Interface mutations in a minibinder against a Bacillota corrinoid adenosyltransferase

The target was a corrinoid adenosyltransferase from Bacillota, possibly a single domain of it: MSKYLAYPFLYDDPSDLRCDFEIFTDEISSTIGLLRAFVDDQSLRSELSKINELVYHMNPSLRTFVSVTKDELKWIESRSIFYKTEIEERSNKFVIPEGCICASYAHIIRTKFKALVRLLHRYKEQGNEVNELLFDFANVLSGYFFILALKFNKDEGIKETEFISRNYK

The starting design was a 70-residue minibinder: MKDVDFTKMTDDEIDEFLDNLPEEALTDKAVIAALLVVFAFLQIYTKDPEKQKKWKKRVDELLRKWEAAQ

In silico complex, binder last:
């Protein structure tokens, strides 16, 4: 074990996904911080800061306990609902995930939360218990950042490109 | 809907506002979304446990109405 090791769990058994979950939630939190650095609206900056703190509270959940709450999840859901009423004309169609810088980062974060759901699923399939609230947070946050990407593009006057699949009809 | 600043209202004033709100207003998506913003915040940050419990129930009710309005 390296004498420079500041995070002792990095040497955990490679099949123990708890460290992977901790690193990945830290990566997601850092990416939210990056998005926030490009956001000018002070209210949205504060909201992203609160969301980022909640993601950072998710970090120790597989090693300790879940400290995020259903009420905090409902608050995130309420924010998604609010933005959805503003962008509803942008349709429920598939869109190519591009646009302004903030929309592009929001799409990246959206997909990272989908990957987090997949990681939690693998951990559960190894025979471990996973509090369903963690799945719910990851799924709701993926949806939140999808809606936020559409809002960023709308605020910039950018129209998304509708995607019509060749494979699914 | 009126310009209402919930951050300057007491809990009793908020209750009276809701009691006087027309029932048909709670079928309007925009009204439901605006109320959810207020109460989803209040149910986390209200310090009185009895009021917090009341606000949690209102959030659950508004989420059901939102789903029904889709």
């Amino acid at each position: 074990m390296s004498k420079y090791l500041a995070y002792p769990f990095l040497y955990d058994d490679p099949s123990d996904l708890r460290c992977d979950f901790e690193i990945f939630t830290d990566e997601i939190s850092s990416t939210i911080g990056l998005l926030r650095a490009f956001v000018d609206d002070q209210s949205l900056r504060s909201e992203l800061s609160k969301i980022n703190e909640l993601v950072y509270h998710m970090n120790p959940s597989l090693r300790t306990f879940v400290s995020v709450t259903k009420d905090e999840l409902k608050w995130i859901e309420s924010r998604s609902i609010f933005y959805k009423t503003e962008i509803e004309e942008r349709s429920n169609k598939f869109v190519i995930p591009e646009g302004c810088i903030c929309a592009s980062y929001a799409h990246i974060i959206r997909t990272k939360f989908k990957a987090l759901v997949r990681l939690l699923h693998r951990y559960k399939e190894q025979g471990n218990e996973v509090n369903e609230l963690l799945f719910d947070f990851a799924n709701v946050l993926s949806g939140y950042f999808f809606i936020l990407a559409l809002k960023f593009n709308k605020d910039e006057g950018i129209k998304e490109t509708e995607f019509i699949s060749r494979n699914y009809k | 809907m009126k310009d209402v600043d919930f951050t300057k209202m007491t809990d009793d004033e908020i209750d009276e506002f809701l009691d006087n709100l027309p029932e048909e207003a709670l079928t309007d998506k925009a009204v439901i979304a605006a109320l959810l913003v207020v109460f989803a915040f209040l149910q986390i940050y209200t310090k009185d446990p009895e009021k917090q419990k009341k606000w949690k129930k209102r959030v659950d009710e508004l989420l059901r109405k939102w789903e029904a309005a889709q």

The site was a helical surface of the target, where Trp75, Ile81 and Phe82 lay among the charged residues Lys50, Asp71, Glu72, Lys74, Glu77 and Arg79. The binder faced it with helices 3 and 4. Every structure and binding effect described here was computed rather than measured. Each mutant was built on and compared with the baseline, the best design up to that point.

The first mutant put lysine in place of Ala34, aspartate in place of Phe41 and histidine in place of Ile44, all on helix 3. Ala34 had made no steady contact, Phe41 had grazed the target's Trp75, and Ile44 had rested against its Asp71, Glu72 and Trp75. In their presence, predicted binding appeared greatly enhanced, and this mutant became the baseline. Lys34 met target Phe82, His44 lay against Trp75, and Asp41 formed a hydrogen bond to Trp75 and a salt bridge to Arg79. These polar pairings plausibly helped, although no single mutation could be credited.

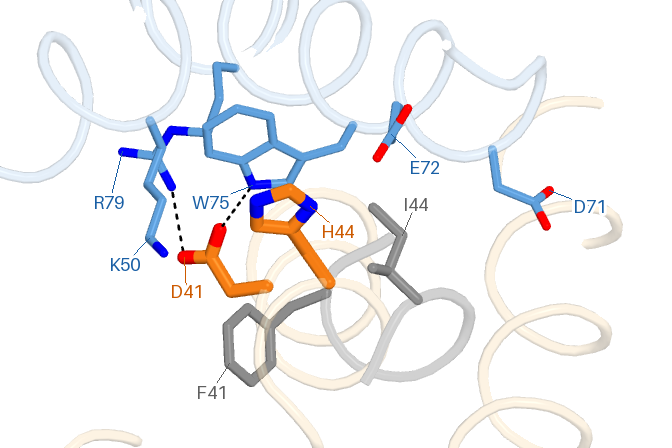
Binder mutations Ile44 to histidine and Phe41 to aspartate, with old side chains gray, new ones orange, and target residues including Trp75 and Arg79 blue. In every panel, a dashed line is a polar contact in that particular model; the text follows the consensus of the predictions, so the two can differ.

Glutamine went in place of Leu63, which had packed from helix 4 against target Lys74. It appeared highly detrimental to modelled binding. Gln63 only brushed target Ile81, and binder Ala33 lost touch with target Thr85. The polar amide probably substituted poorly for leucine against the lysine's hydrocarbon stem.

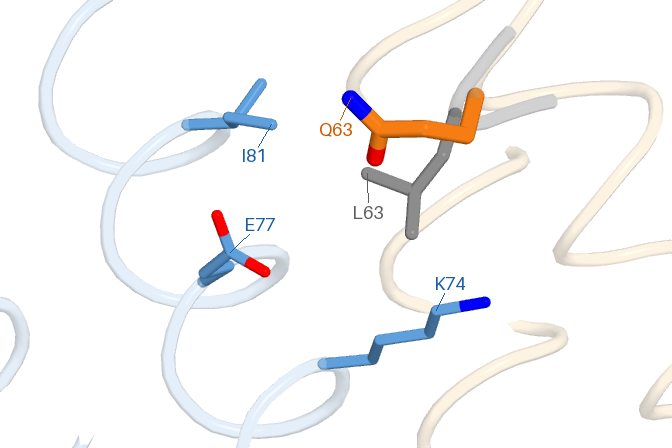
Glutamine in place of binder Leu63, near target Lys74, Glu77 and Ile81.

Glycine was tried in place of His44, which had leaned on target Trp75. With it, predicted affinity fell sharply. No reliable bound arrangement emerged, but glycine presumably both uncovered the indole ring and loosened the binder's helix.

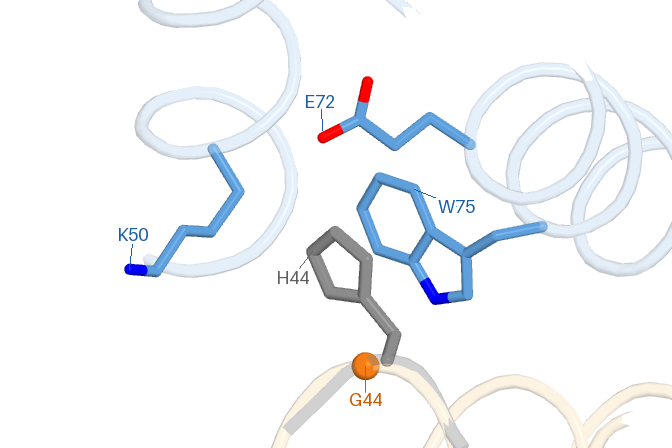
Glycine in place of binder His44, laid onto the baseline's pose near target Lys50, Glu72 and Trp75.

One mutant combined alanine in place of Val37, serine in place of Asp41 and glutamate in place of His44. Val37 had touched the target's Ser78, Arg79 and Phe82, Asp41 its Trp75 and Arg79, and His44 its Trp75. For this variant, computed binding deteriorated severely. The binder could not be placed with confidence, perhaps because packing and a salt bridge had been given up together.

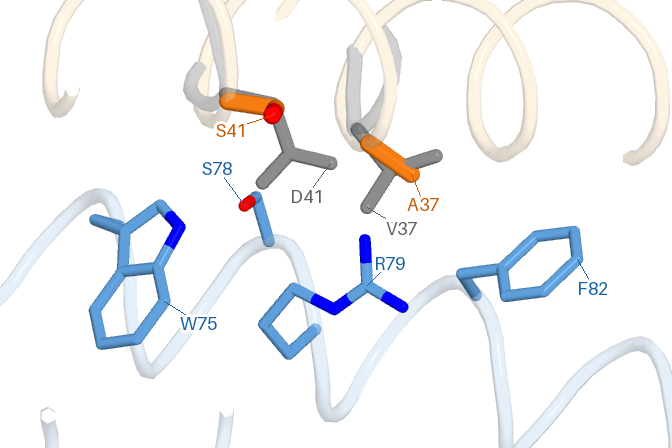
Alanine and serine in place of binder Val37 and Asp41, laid onto the baseline's pose near target Trp75, Arg79 and Phe82.

Alanine went in place of Lys56, which had packed and formed a salt bridge with target Asp71 while lying close to target Lys74. In its presence, predicted binding appeared enhanced, and the mutation was carried forward. Ala56 scarcely reached Asp71, but binder Gln52 gained a hydrogen bond to that residue and Gln43 gained one to its backbone, while Lys34 eased off target Phe82. These bonds and relief of the lysine–lysine repulsion may have outweighed the lost bridge.

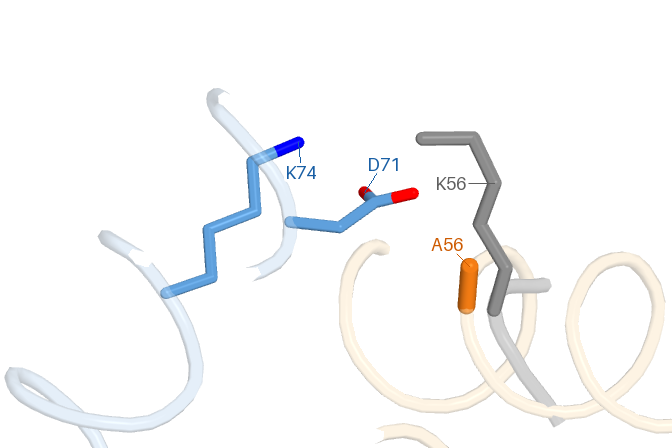
Alanine in place of binder Lys56, near target Asp71 and Lys74.

On this baseline, glycine was put in place of His44, still a neighbour of target Trp75. It again appeared highly detrimental to predicted binding. The complex was left uncertain, suggesting that a side chain was still needed here.

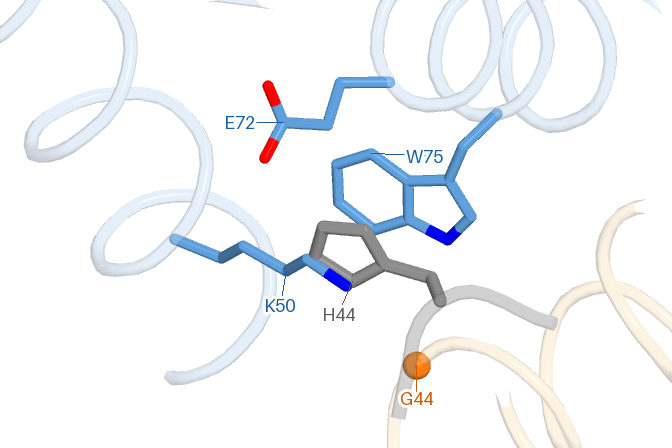
Glycine in place of binder His44, near target Lys50, Glu72 and Trp75.

Next came alanine in place of Gln52, a hydrogen-bond partner of target Asp71. With it, predicted affinity stayed about where it was, and the baseline was kept. Ala52 made no steady contact, and binder Gln43 also lost its bond to the Asp71 backbone. Both bonds thus seemed dispensable, which favored charge relief as the explanation for the gain from Ala56.

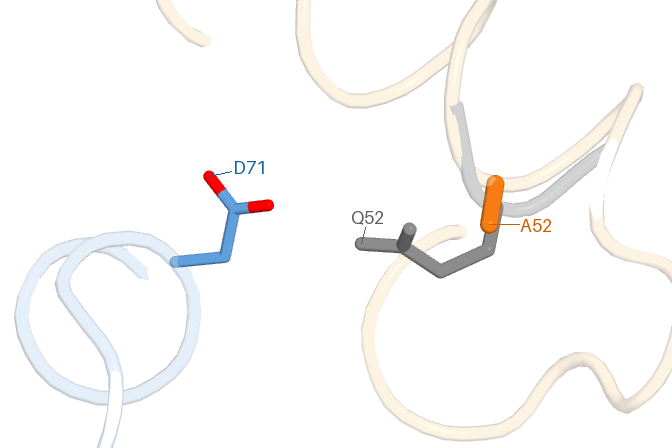
Alanine in place of binder Gln52, near target Asp71.

Methionine went in place of His44, whose packing partner had been target Trp75. For this variant, computed binding improved, and it became the baseline. Met44 reached the target's Lys50 and Glu72 as well as Trp75, although binder Tyr45 left Trp75 and Gln52 lost its hydrogen bond. The flexible, nonpolar chain probably fitted better between the ring and the stems of the charged residues.

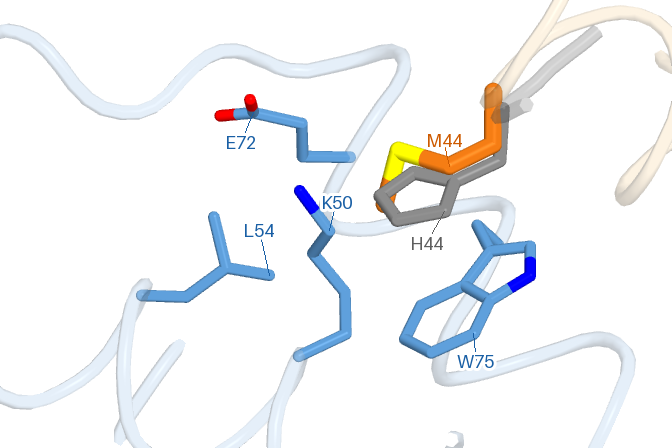
Methionine in place of binder His44, near target Lys50, Leu54, Glu72 and Trp75.

Another mutant had glutamate in place of Gln43 and phenylalanine in place of both Met44 and Trp66. Gln43 had bonded to the target's Asp71 backbone, Met44 had touched its Lys50, Glu72 and Trp75, and Trp66 had covered its Ile81 and Thr85. In their presence, predicted binding appeared greatly diminished. Glu43 set a negative charge beside Asp71 and lost the hydrogen bond, Phe44 kept methionine's partners, and Phe66 held only Ile81. Repulsion and reduced packing could both have contributed.

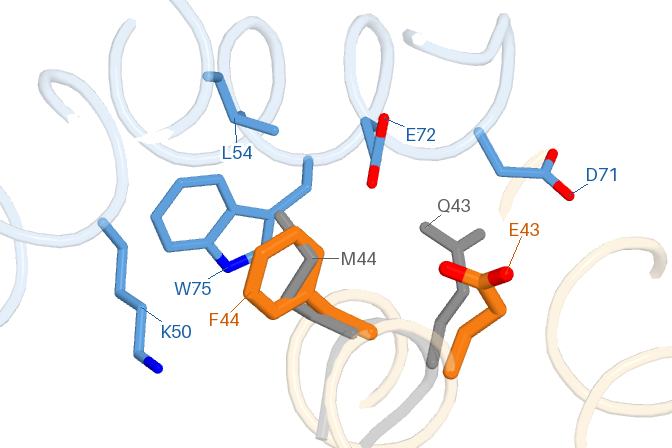
Phenylalanine and glutamate in place of binder Met44 and Gln43, near target Lys50, Asp71, Glu72 and Trp75.

Tyrosine was put in place of Asp41, the polar partner of target Trp75 and Arg79. It appeared strongly detrimental to modelled binding. Tyr41 merely skimmed Trp75, and binder Leu36, Val37 and Met44 each lost some packing. The bulky, neutral ring could not replace the salt bridge and probably disturbed the seating of helix 3.

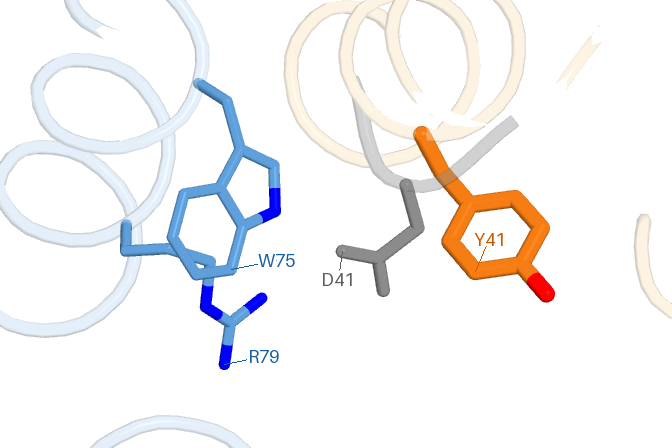
Tyrosine in place of binder Asp41, near target Trp75 and Arg79.

Glutamate went in place of Val37, which had nestled against target Arg79 and Phe82. With it, predicted affinity fell. Glu37 kept the Phe82 contact and formed a salt bridge to Arg79, but binder Asp41 lost its own. The two acids apparently competed for one arginine.

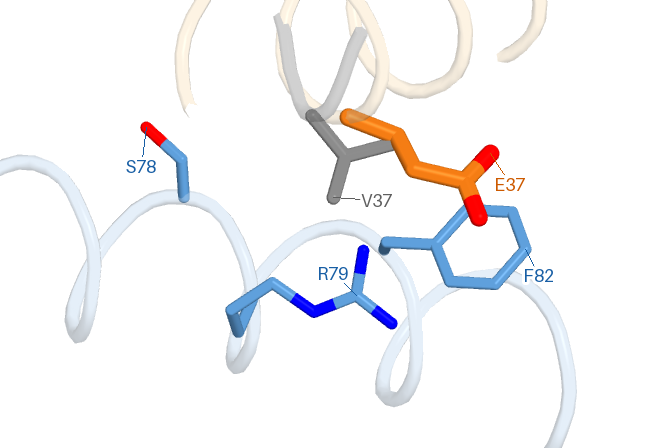
Glutamate in place of binder Val37, near target Ser78, Arg79 and Phe82.

Threonine was tried in place of Ala33, which had sat against target Thr85. For this variant, computed binding deteriorated. Thr33 met target Ile81 and Phe82 instead, while binder Trp66 lost Thr85 and Asp41 lost its salt bridge. The larger, branched side chain may have shifted the binder on the site.

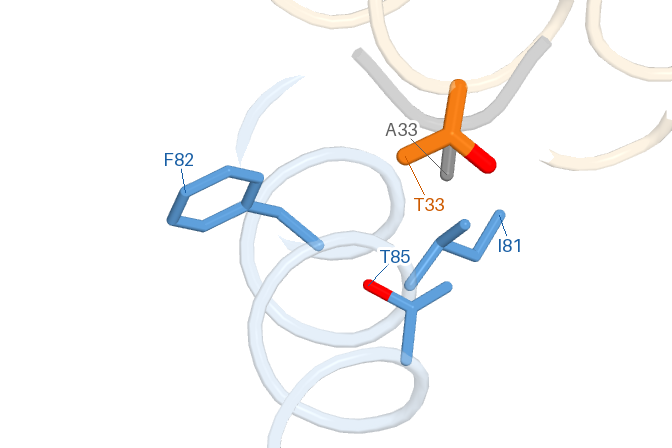
Threonine in place of binder Ala33, near target Ile81, Phe82 and Thr85.

Tyrosine went in place of Gln43, which had touched target Asp71 and bonded to its backbone. In its presence, predicted binding appeared essentially unaffected, and glutamine was retained. Tyr43 lay against target Asp71 and Glu72, so broader packing perhaps offset what was lost.

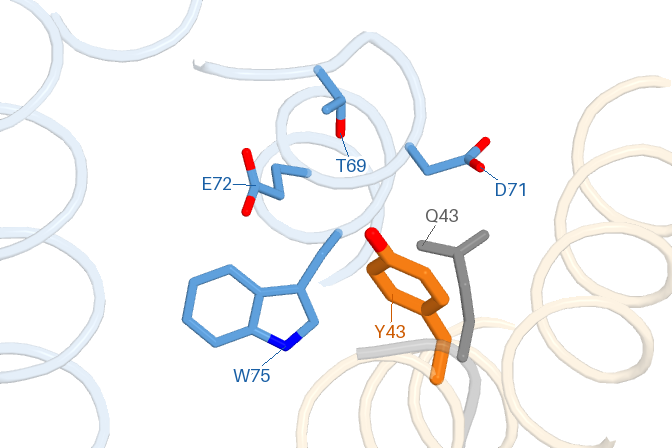
Tyrosine in place of binder Gln43, near target Asp71, Glu72 and Trp75.

A further mutant carried asparagine in place of Lys29, arginine in place of Lys34 and glutamate in place of Leu63. The lysines had only grazed the target's Thr85 and Phe82, respectively, while Leu63 had packed against its Lys74 and Glu77. The combination appeared detrimental to predicted binding. Asn29 and Arg34 stayed peripheral, and Glu63 formed a salt bridge to Lys74 but sat near Glu77. That repulsion may have outweighed the bridge, though the mutation was not tested alone.

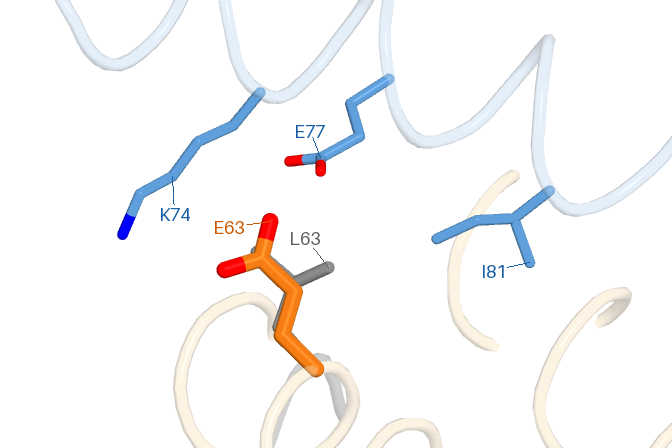
Glutamate in place of binder Leu63, near target Lys74, Glu77 and Ile81.

Alanine in place of Lys34 was combined with glutamate in place of Val37 and phenylalanine in place of Trp66. Lys34 had brushed the target's Phe82, Val37 had touched its Arg79 and Phe82, and Trp66 its Ile81 and Thr85. With these mutations, predicted affinity fell steeply. Ala34 had no steady partner, Glu37 paired with Arg79, and Phe66 missed Thr85. The loss exceeded that from Glu37 alone, possibly owing to the smaller ring, although Ala34 could have contributed.

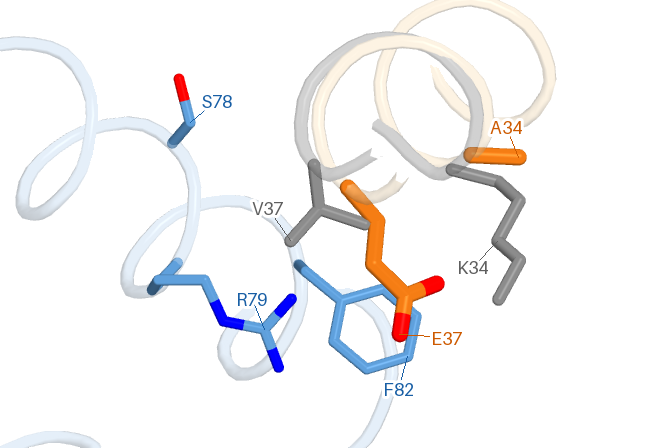
Glutamate and alanine in place of binder Val37 and Lys34, near target Ser78, Arg79 and Phe82.

The next mutant had tryptophan in place of Leu36, leucine in place of Met44 and lysine in place of Ala56. Leu36 had rested on the target's Ser78 and Ile81, Met44 on its Lys50, Glu72 and Trp75, and Ala56 had hardly reached its Asp71. For this variant, computed binding deteriorated severely. With no dependable pose, contacts could not explain the result, but crowding by Trp36 and renewed lysine repulsion were plausible causes.

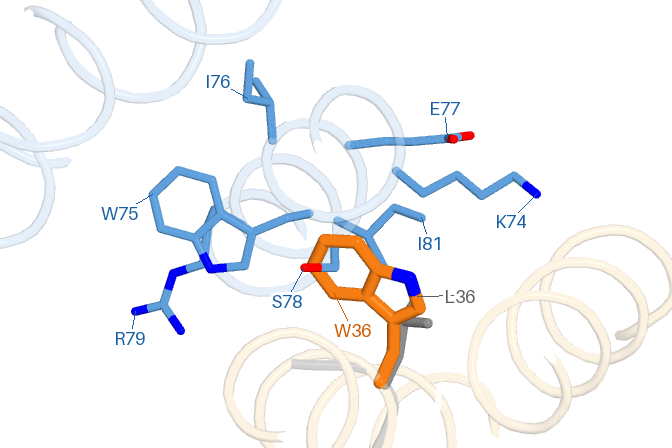
Tryptophan in place of binder Leu36, laid onto the baseline's pose near target Lys74, Glu77, Ser78 and Ile81.

Tyrosine went in place of Leu63, which had lain across target Lys74 and Glu77. In its presence, predicted binding appeared diminished. Tyr63 hydrogen-bonded to Glu77 and touched target Ile81 but left Lys74, and binder Ala33 parted from target Thr85. As with glutamine and glutamate, a polar group seemed a poor exchange for leucine's compact packing.

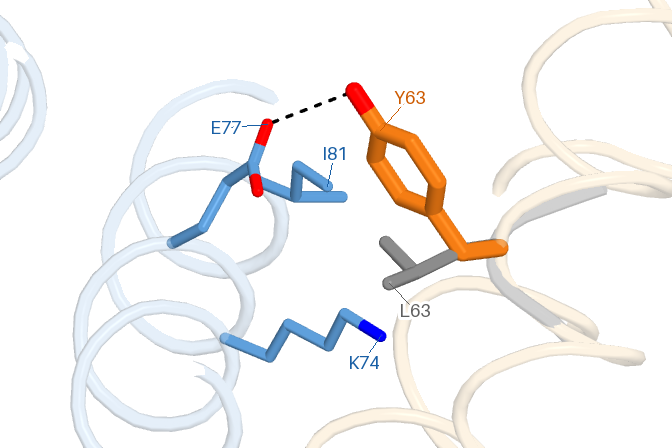
Tyrosine in place of binder Leu63, near target Lys74, Glu77 and Ile81.

The best design carried Lys34, Asp41, Met44 and Ala56, and was predicted to bind far better than the start, with a confidently modelled interface: MKDVDFTKMTDDEIDEFLDNLPEEALTDKAVIAKLLVVFADLQMYTKDPEKQKKWAKRVDELLRKWEAAQ

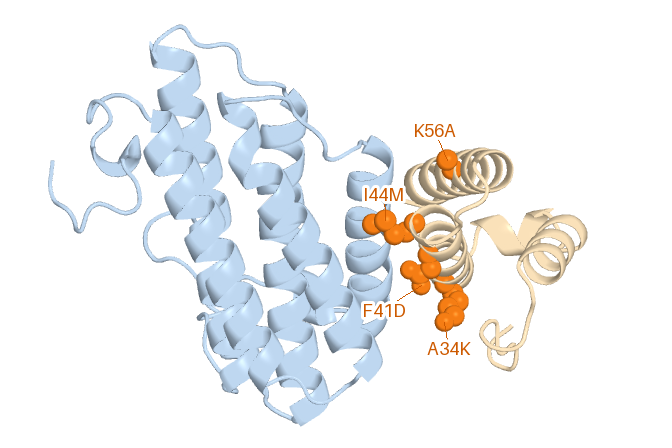
The whole final complex, with the target pale blue, the binder pale orange and the side chains that differ from the start as orange spheres.

The predictions favored a largely nonpolar binder face with a few matched charges. On helix 3, this meant a small Ala33 against target Thr85, aliphatic Leu36 and Val37 over target Ile81 and Phe82, and Ala40 and a flexible Met44 on target Trp75. Binder Asp41 joined the target's Trp75 and Arg79. On helix 4, Leu63 covered target Lys74 and Glu77, Asp60 paired with Lys74, and Trp66 spanned target Ile81 and Thr85. Binder Ala40 and Asp60 were never varied, and Leu36 and Trp66 changed only in combinations, so their preferences were less certain.

Binder position 52 tolerated alanine, and position 43 tolerated tyrosine. The predictions disfavored glycine at 44, an aromatic ring at 41, a competing acid at 37, added bulk at 33, lysine at 56 and polar replacements at 63, even where these brought a new hydrogen bond or salt bridge.